Interviewer: The target is the 14 kDa subunit of replication protein A from octopus: MSTLKQVISRINGSMMPKFQGRKACLLGIAEGVDSSGLSFQLKTCDNVNVKVYLTEPLNEYVGGLTEVFGEVSSNTSINCHDYVLFTKEQTDSFDMEMYNTAVEMISKYPEKYLVGVRNVK

The starting binder is a nanobody of 126 residues: DVQLVESGGGLVQAGGSLRVSCAASGRTFIILATGWFRQAPGKEREFVAAIQRSGRSTYYADSVKGRFTISRDSAKNTVYLQMNSLKPEDTAVYYCAAETDFTFSPPTGPSQYDYWGQGTQVTVSS

Predicted starting complex, target first:
Amino acid sequence: MSTLKQVISRINGSMMPKFQGRKACLLGIAEGVDSSGLSFQLKTCDNVNVKVYLTEPLNEYVGGLTEVFGEVSSNTSINCHDYVLFTKEQTDSFDMEMYNTAVEMISKYPEKYLVGVRNVK
Amino acid sequence: DVQLVESGGGLVQAGGSLRVSCAASGRTFIILATGWFRQAPGKEREFVAAIQRSGRSTYYADSVKGRFTISRDSAKNTVYLQMNSLKPEDTAVYYCAAETDFTFSPPTGPSQYDYWGQGTQVTVSS
């Protein structure tokens, strides 16, 4: 059995300050790509604007519902490891308010939702 | 925890094709990459191919480039390895593995993978 295993947490923008230097998943609406293609803006599920930094320039359109995995680098920025683009249909049908509620519930009650932590005892 | 189940292995003639599958189940940890490794008798386990969660980045060992294709079906939570132009030296047990924590390095090392399947035998006859 391995030692304690870090689970990538789904967070919202308000949680970014306490996640600095940590790996996280942010979900939001991707907007504005900078001219270099090395960053884009993500409006998080709680309406915080976060700058997503990339290691390579974008070679595709980035917009709509987007899931970003990376390391939080400031209160409003994340260094991206990978991102997942959702279709327009998925974007149009997605309940962002419900998603944010779930994120906040998991943060508040981690023992209910983080199996690895609960199963260590 | 993640459970990985390989399927699709078997016996095939040299020059033939085979597709192996890796289905993930269990508690929903986020899988950041899925990889295929193989181990022939008396040899060390070696990297074959990997695909990131987004499907955007794929990686291949030099020995399989141009012959093998890794793909992902997110709706089925399944990763496939299409193996074409098979050679006897491709004979091995093929293992899928899941990376649930990431580095900014390509996911080609076995130590990067936290969960492993039981393996499926692929045998290529001459």

How does it sit on the target?

Designer: Every structure and binding change here is a computational prediction, not an observation. Numbering runs sequentially along each chain, without an antibody scheme.

All three binding loops meet a surface made largely of strands. CDR1 lies against the target's Phe69 and N-terminal loop. CDR2 faces its acidic Glu60, Glu67 and Asp82. CDR3 covers the area around its Lys23 and His81 and reaches its Lys5.

Interviewer: Is binding worse or better with T103L, in CDR3?

Designer: Worse, by prediction. The binder's Thr103 makes a backbone hydrogen bond with the target's His81, whereas leucine only grazes His81 and Lys23. Leucine has the same backbone atoms, so its larger side chain may nudge the loop out of bonding position.

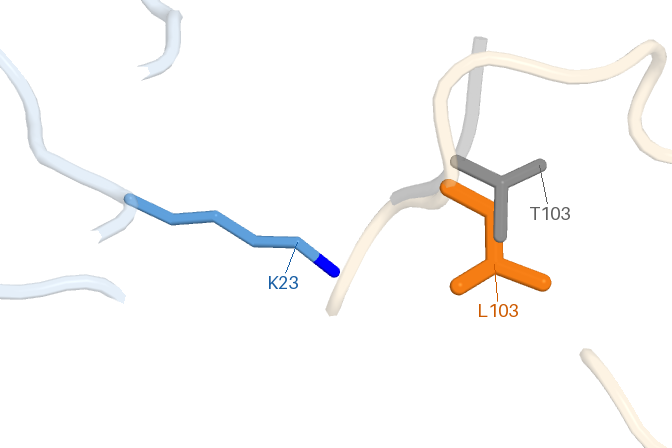
T103L is shown near the target's Lys23, with the old side chain gray, the new one orange and the target blue. In every panel, a dashed line is a polar contact in that particular model; only those that persist from model to model count as bonds in the text.

Interviewer: Relative to the running best, would F104M be expected to raise or lower binding?

Designer: Lower it, most likely. Phe104 in CDR3 rests on the target's Asn79, Cys80 and His81. Methionine finds no lasting contact, and the binder's Phe29 and Tyr115 also lose the target's Lys5. A flat ring seems to suit this strand better than a flexible chain.

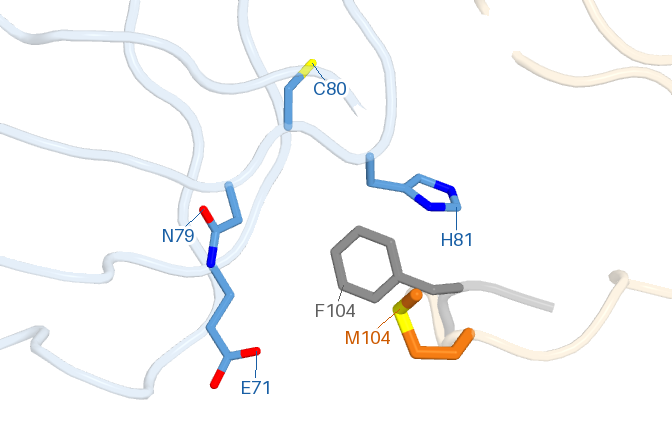
F104M is shown with the target's Asn79, Cys80 and His81.

Interviewer: What happens to affinity when F104I is introduced instead?

Designer: Predicted affinity falls. Isoleucine also fails to settle on that strand. The binder's Thr103 loses its hydrogen bond with the target's His81, and the binder's Gln52 leaves the target's Asp82. Both replacements are hydrophobic, which suggests that the ring's shape matters.

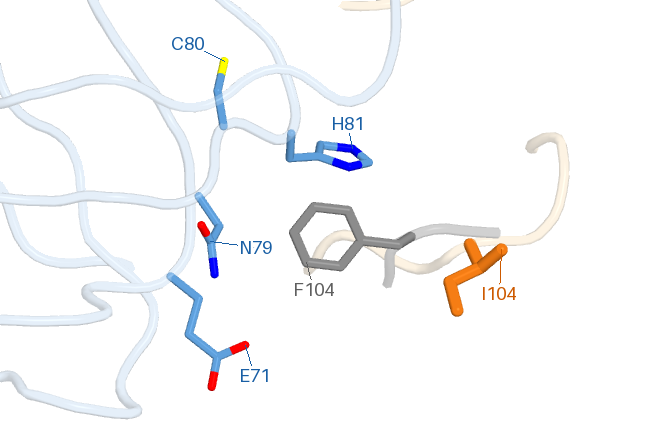
F104I is shown beside the target's Asn79, Cys80 and His81.

Interviewer: Could Y115I strengthen binding?

Designer: Yes, it is predicted to. Tyr115, at the end of CDR3, lies against the target's Lys5, while isoleucine has no consistent partner on the target. The contacts don't explain the gain. Y115I is carried forward into the running best.

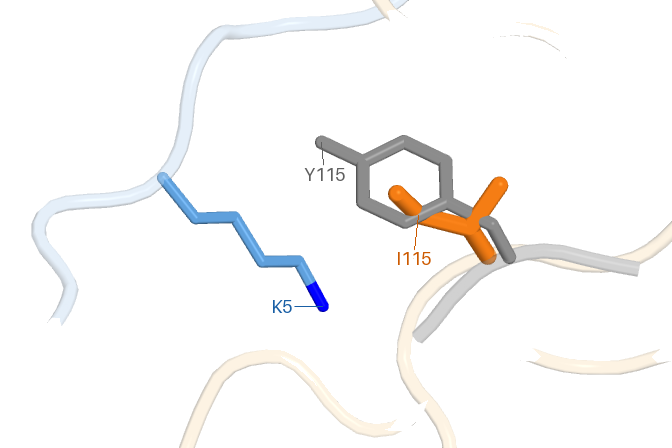
Y115I is shown with the target's Lys5.

Interviewer: Would you label F102L a gain, a loss or neutral?

Designer: A predicted loss. Phe102 in CDR3 nestles among the target's Ile8, Lys23, Phe69, Gly70 and His81. Leucine keeps most of this, including a backbone hydrogen bond with Lys23, but misses Phe69, perhaps for lack of reach. Elsewhere, the binder's Leu32 picks up the target's Ile8, while the binder's Gln52 and Phe104 lose the target's Asp82 and Cys80, respectively.

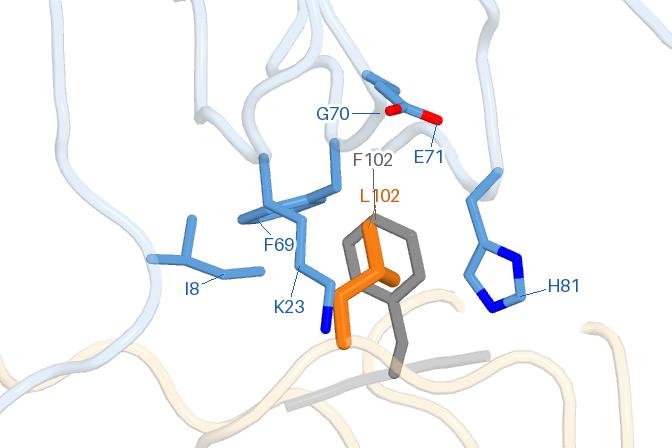
F102L is shown among the target's Ile8, Lys23, Phe69, Gly70 and His81.

Interviewer: Would F29I be a step backward?

Designer: Yes, modelled binding worsens. In the running best, Phe29 in CDR1 leans on the target's Leu4 and Val7. Isoleucine merely brushes Leu4 and is probably too short to span that hydrophobic pair. Again the binder's Leu32 gains the target's Ile8, and the binder's Phe104 loses the target's Cys80.

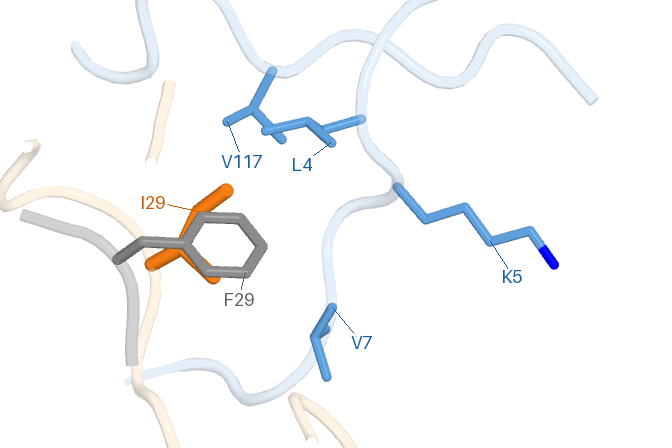
F29I is shown near the target's Leu4, Lys5 and Val7.

Interviewer: Is binding better or worse with R56K?

Designer: It is predicted to be worse. Arg56 in CDR2 forms salt bridges with the target's Glu60 and Asp82, lies against its Tyr83 and hydrogen-bonds to that residue's backbone. Lysine keeps everything except the Asp82 bridge. Arginine's broad, forked tip can apparently serve both acids where a single amino group cannot.

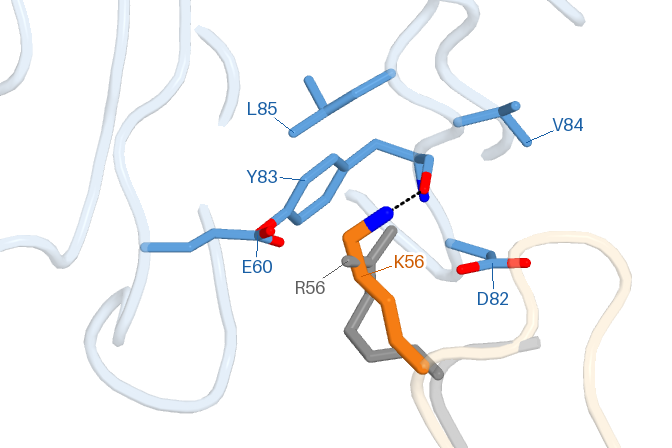
R56K is shown with the target's Glu60, Asp82 and Tyr83.

Interviewer: Would S54R be expected to raise or lower binding?

Designer: Lower it, and by a wide predicted margin. Ser54 in CDR2 hydrogen-bonds to the target's Asp82 through both backbone and side chain, and touches its Val84. With arginine, the binder cannot be placed reliably. A positive charge beside an acid sounds attractive, but there may be room only for a small residue.

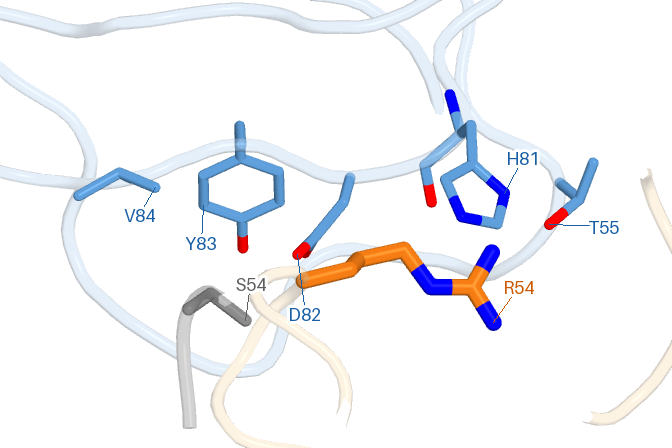
S54R is laid onto the earlier design's pose, near the target's His81, Asp82, Tyr83 and Val84.

Interviewer: What does R56Y do to affinity?

Designer: Computed affinity falls sharply, and no trustworthy binding arrangement emerges. Tyrosine cannot replace arginine's salt bridges to the target's Glu60 and Asp82. Alongside the milder loss with lysine, this suggests that positive charge matters most here and that arginine's shape adds to it.

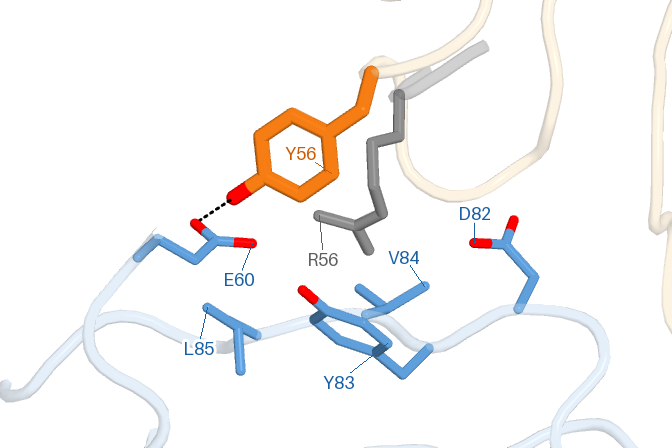
R56Y is shown beside the target's Glu60, Asp82 and Tyr83.

Interviewer: Could F29W boost binding?

Designer: No, it is predicted to reduce binding greatly. Phenylalanine fits against the target's Leu4 and Val7, but with tryptophan the binder's position becomes uncertain. The double ring may be too bulky. Since isoleucine also fares worse, the site seems selective about size and shape.

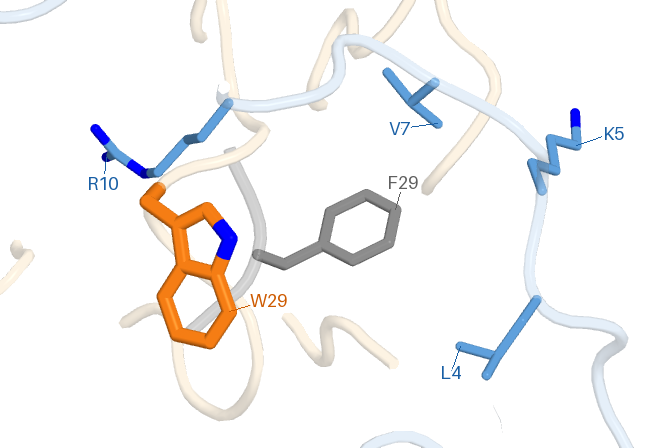
F29W is laid onto the earlier design's pose, near the target's Leu4, Lys5, Val7 and Arg10.

Interviewer: Is L32F a gain, a loss or neutral?

Designer: A large predicted loss. Leu32 in CDR1 sits against the target's Phe69. The variant gives no dependable complex, so I can only infer that a larger, rigid ring crowds a spot that the binder's Ile30, Arg53 and Phe102 also share.

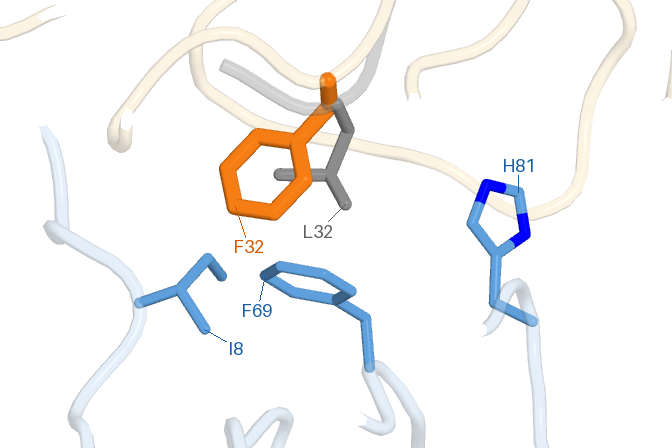
L32F is shown with the target's Ile8, Phe69 and His81.

Interviewer: Would I30G set the binder back?

Designer: Yes, predicted binding is far worse. Ile30 in CDR1 fills the space between the target's Ile8, Arg10 and Phe69. With glycine, the binder finds no convincing placement. Removing the side chain probably leaves a gap and may also loosen the loop.

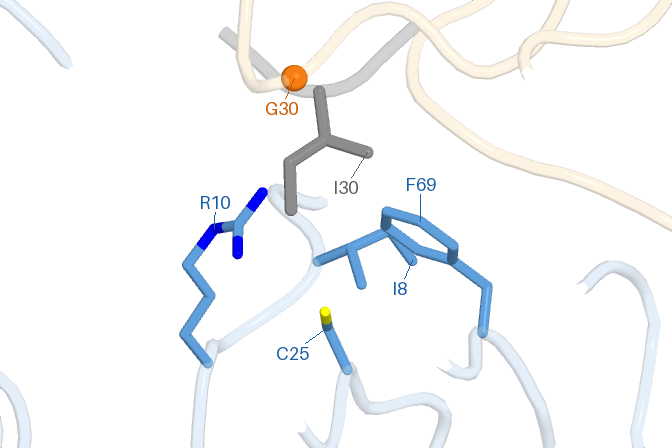
I30G is shown among the target's Ile8, Arg10, Cys25 and Phe69.

Interviewer: Is binding worse or better with R53P?

Designer: Much worse, as modelled. Arg53 in CDR2 makes a salt bridge with the target's Glu67 and lies along its Phe69 and Val84, despite the like charge of its nearby Arg10. Proline touches Phe69 and Asp82 but loses the bridge, and the whole binder shifts. Its Asp1, Phe29 and Ile30 now meet the target's Val117, Val115 and Cys25, respectively, while its Gln52 and Phe104 leave the target's Asp82 and Cys80. Both the missing charge and proline's constrained backbone could contribute.

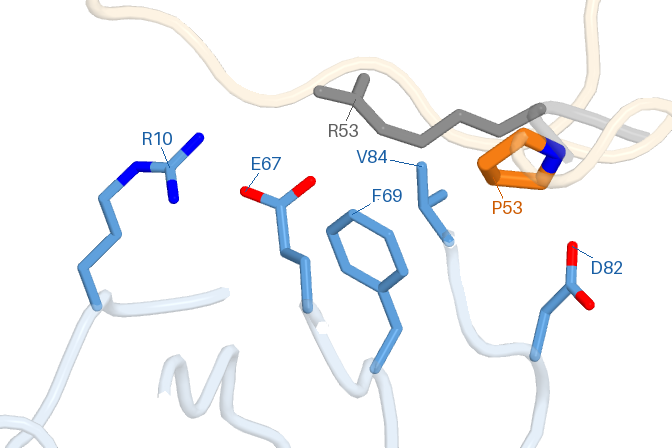
R53P is shown with the target's Arg10, Glu67, Phe69, Asp82 and Val84.

Interviewer: Would you expect D101W to raise or lower binding?

Designer: The prediction is that it lowers it steeply. Asp101 in CDR3 forms a salt bridge with the target's Lys23, and with tryptophan it is unclear how the binder would sit. The change removes a charge and adds bulk, and this trial cannot separate the two.

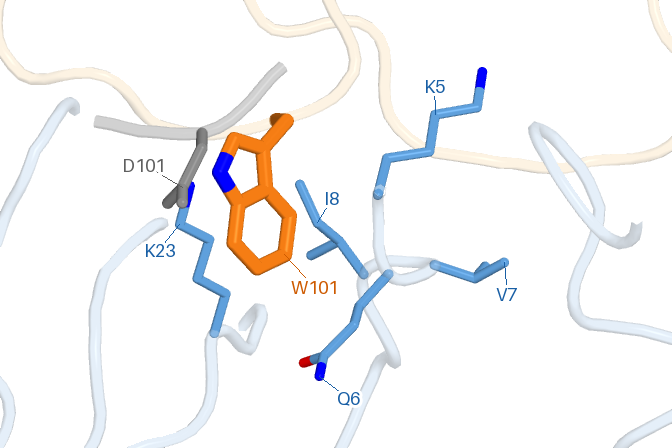
D101W is shown near the target's Val7, Ile8 and Lys23.

Interviewer: What happens to affinity with S57K?

Designer: Predicted affinity rises. Ser57 in CDR2 has no regular contact with the target, whereas lysine reaches the target's Glu56 and forms a salt bridge. The long, positive side chain appears to recruit another acid from a position with no contact to sacrifice. S57K joins the running best.

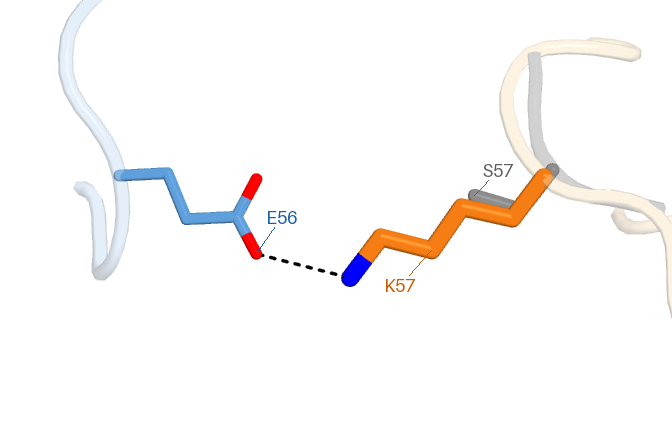
S57K is shown with the target's Glu56.

Interviewer: Which design is best overall?

Designer: The one carrying Y115I and S57K: DVQLVESGGGLVQAGGSLRVSCAASGRTFIILATGWFRQAPGKEREFVAAIQRSGRKTYYADSVKGRFTISRDSAKNTVYLQMNSLKPEDTAVYYCAAETDFTFSPPTGPSQYDIWGQGTQVTVSS

It is predicted to bind far better than the starting design, though confidence in its interface is only moderate. In this complex the binder's Ile115 and Asp114 touch the target's Leu4, and the binder's Ile30 makes a backbone hydrogen bond with the target's Gln6. The Leu4 contact could suit isoleucine, but it is not steady with Y115I alone, so that gain remains unexplained.

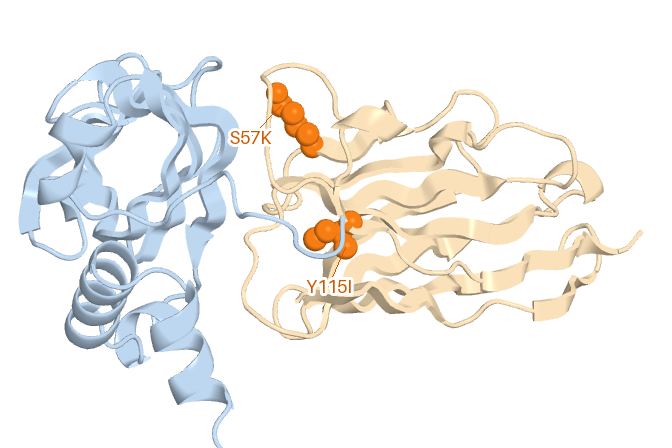
The whole final complex is shown with the target pale blue, the binder pale orange and the side chains changed by Y115I and S57K as orange spheres.

Interviewer: So what does this target want from a binder?

Designer: The predictions favor closely fitted hydrophobic side chains with complementary charges around them. The binder's Ile30, Leu32 and Phe102 cover the target's patch around Ile8 and Phe69. Phenylalanine is also preferred at binder position 29, against the target's N-terminal loop, and at 104, against its His81.

On the acidic side, they favor a positive CDR2: Arg53 for the target's Glu67, Arg56 for its Glu60 and Asp82, and Lys57 for its Glu56, with the binder's small Ser54 hydrogen-bonding to Asp82. In CDR3, they favor Asp101 opposite the target's Lys23, threonine at 103 and isoleucine over tyrosine at 115.

They weigh against trading the phenylalanines for aliphatic side chains, and most heavily against adding bulk at binder positions 29, 32, 54 or 101, stripping away the side chain at 30, or replacing the salt-bridging arginines with proline at 53 or tyrosine at 56.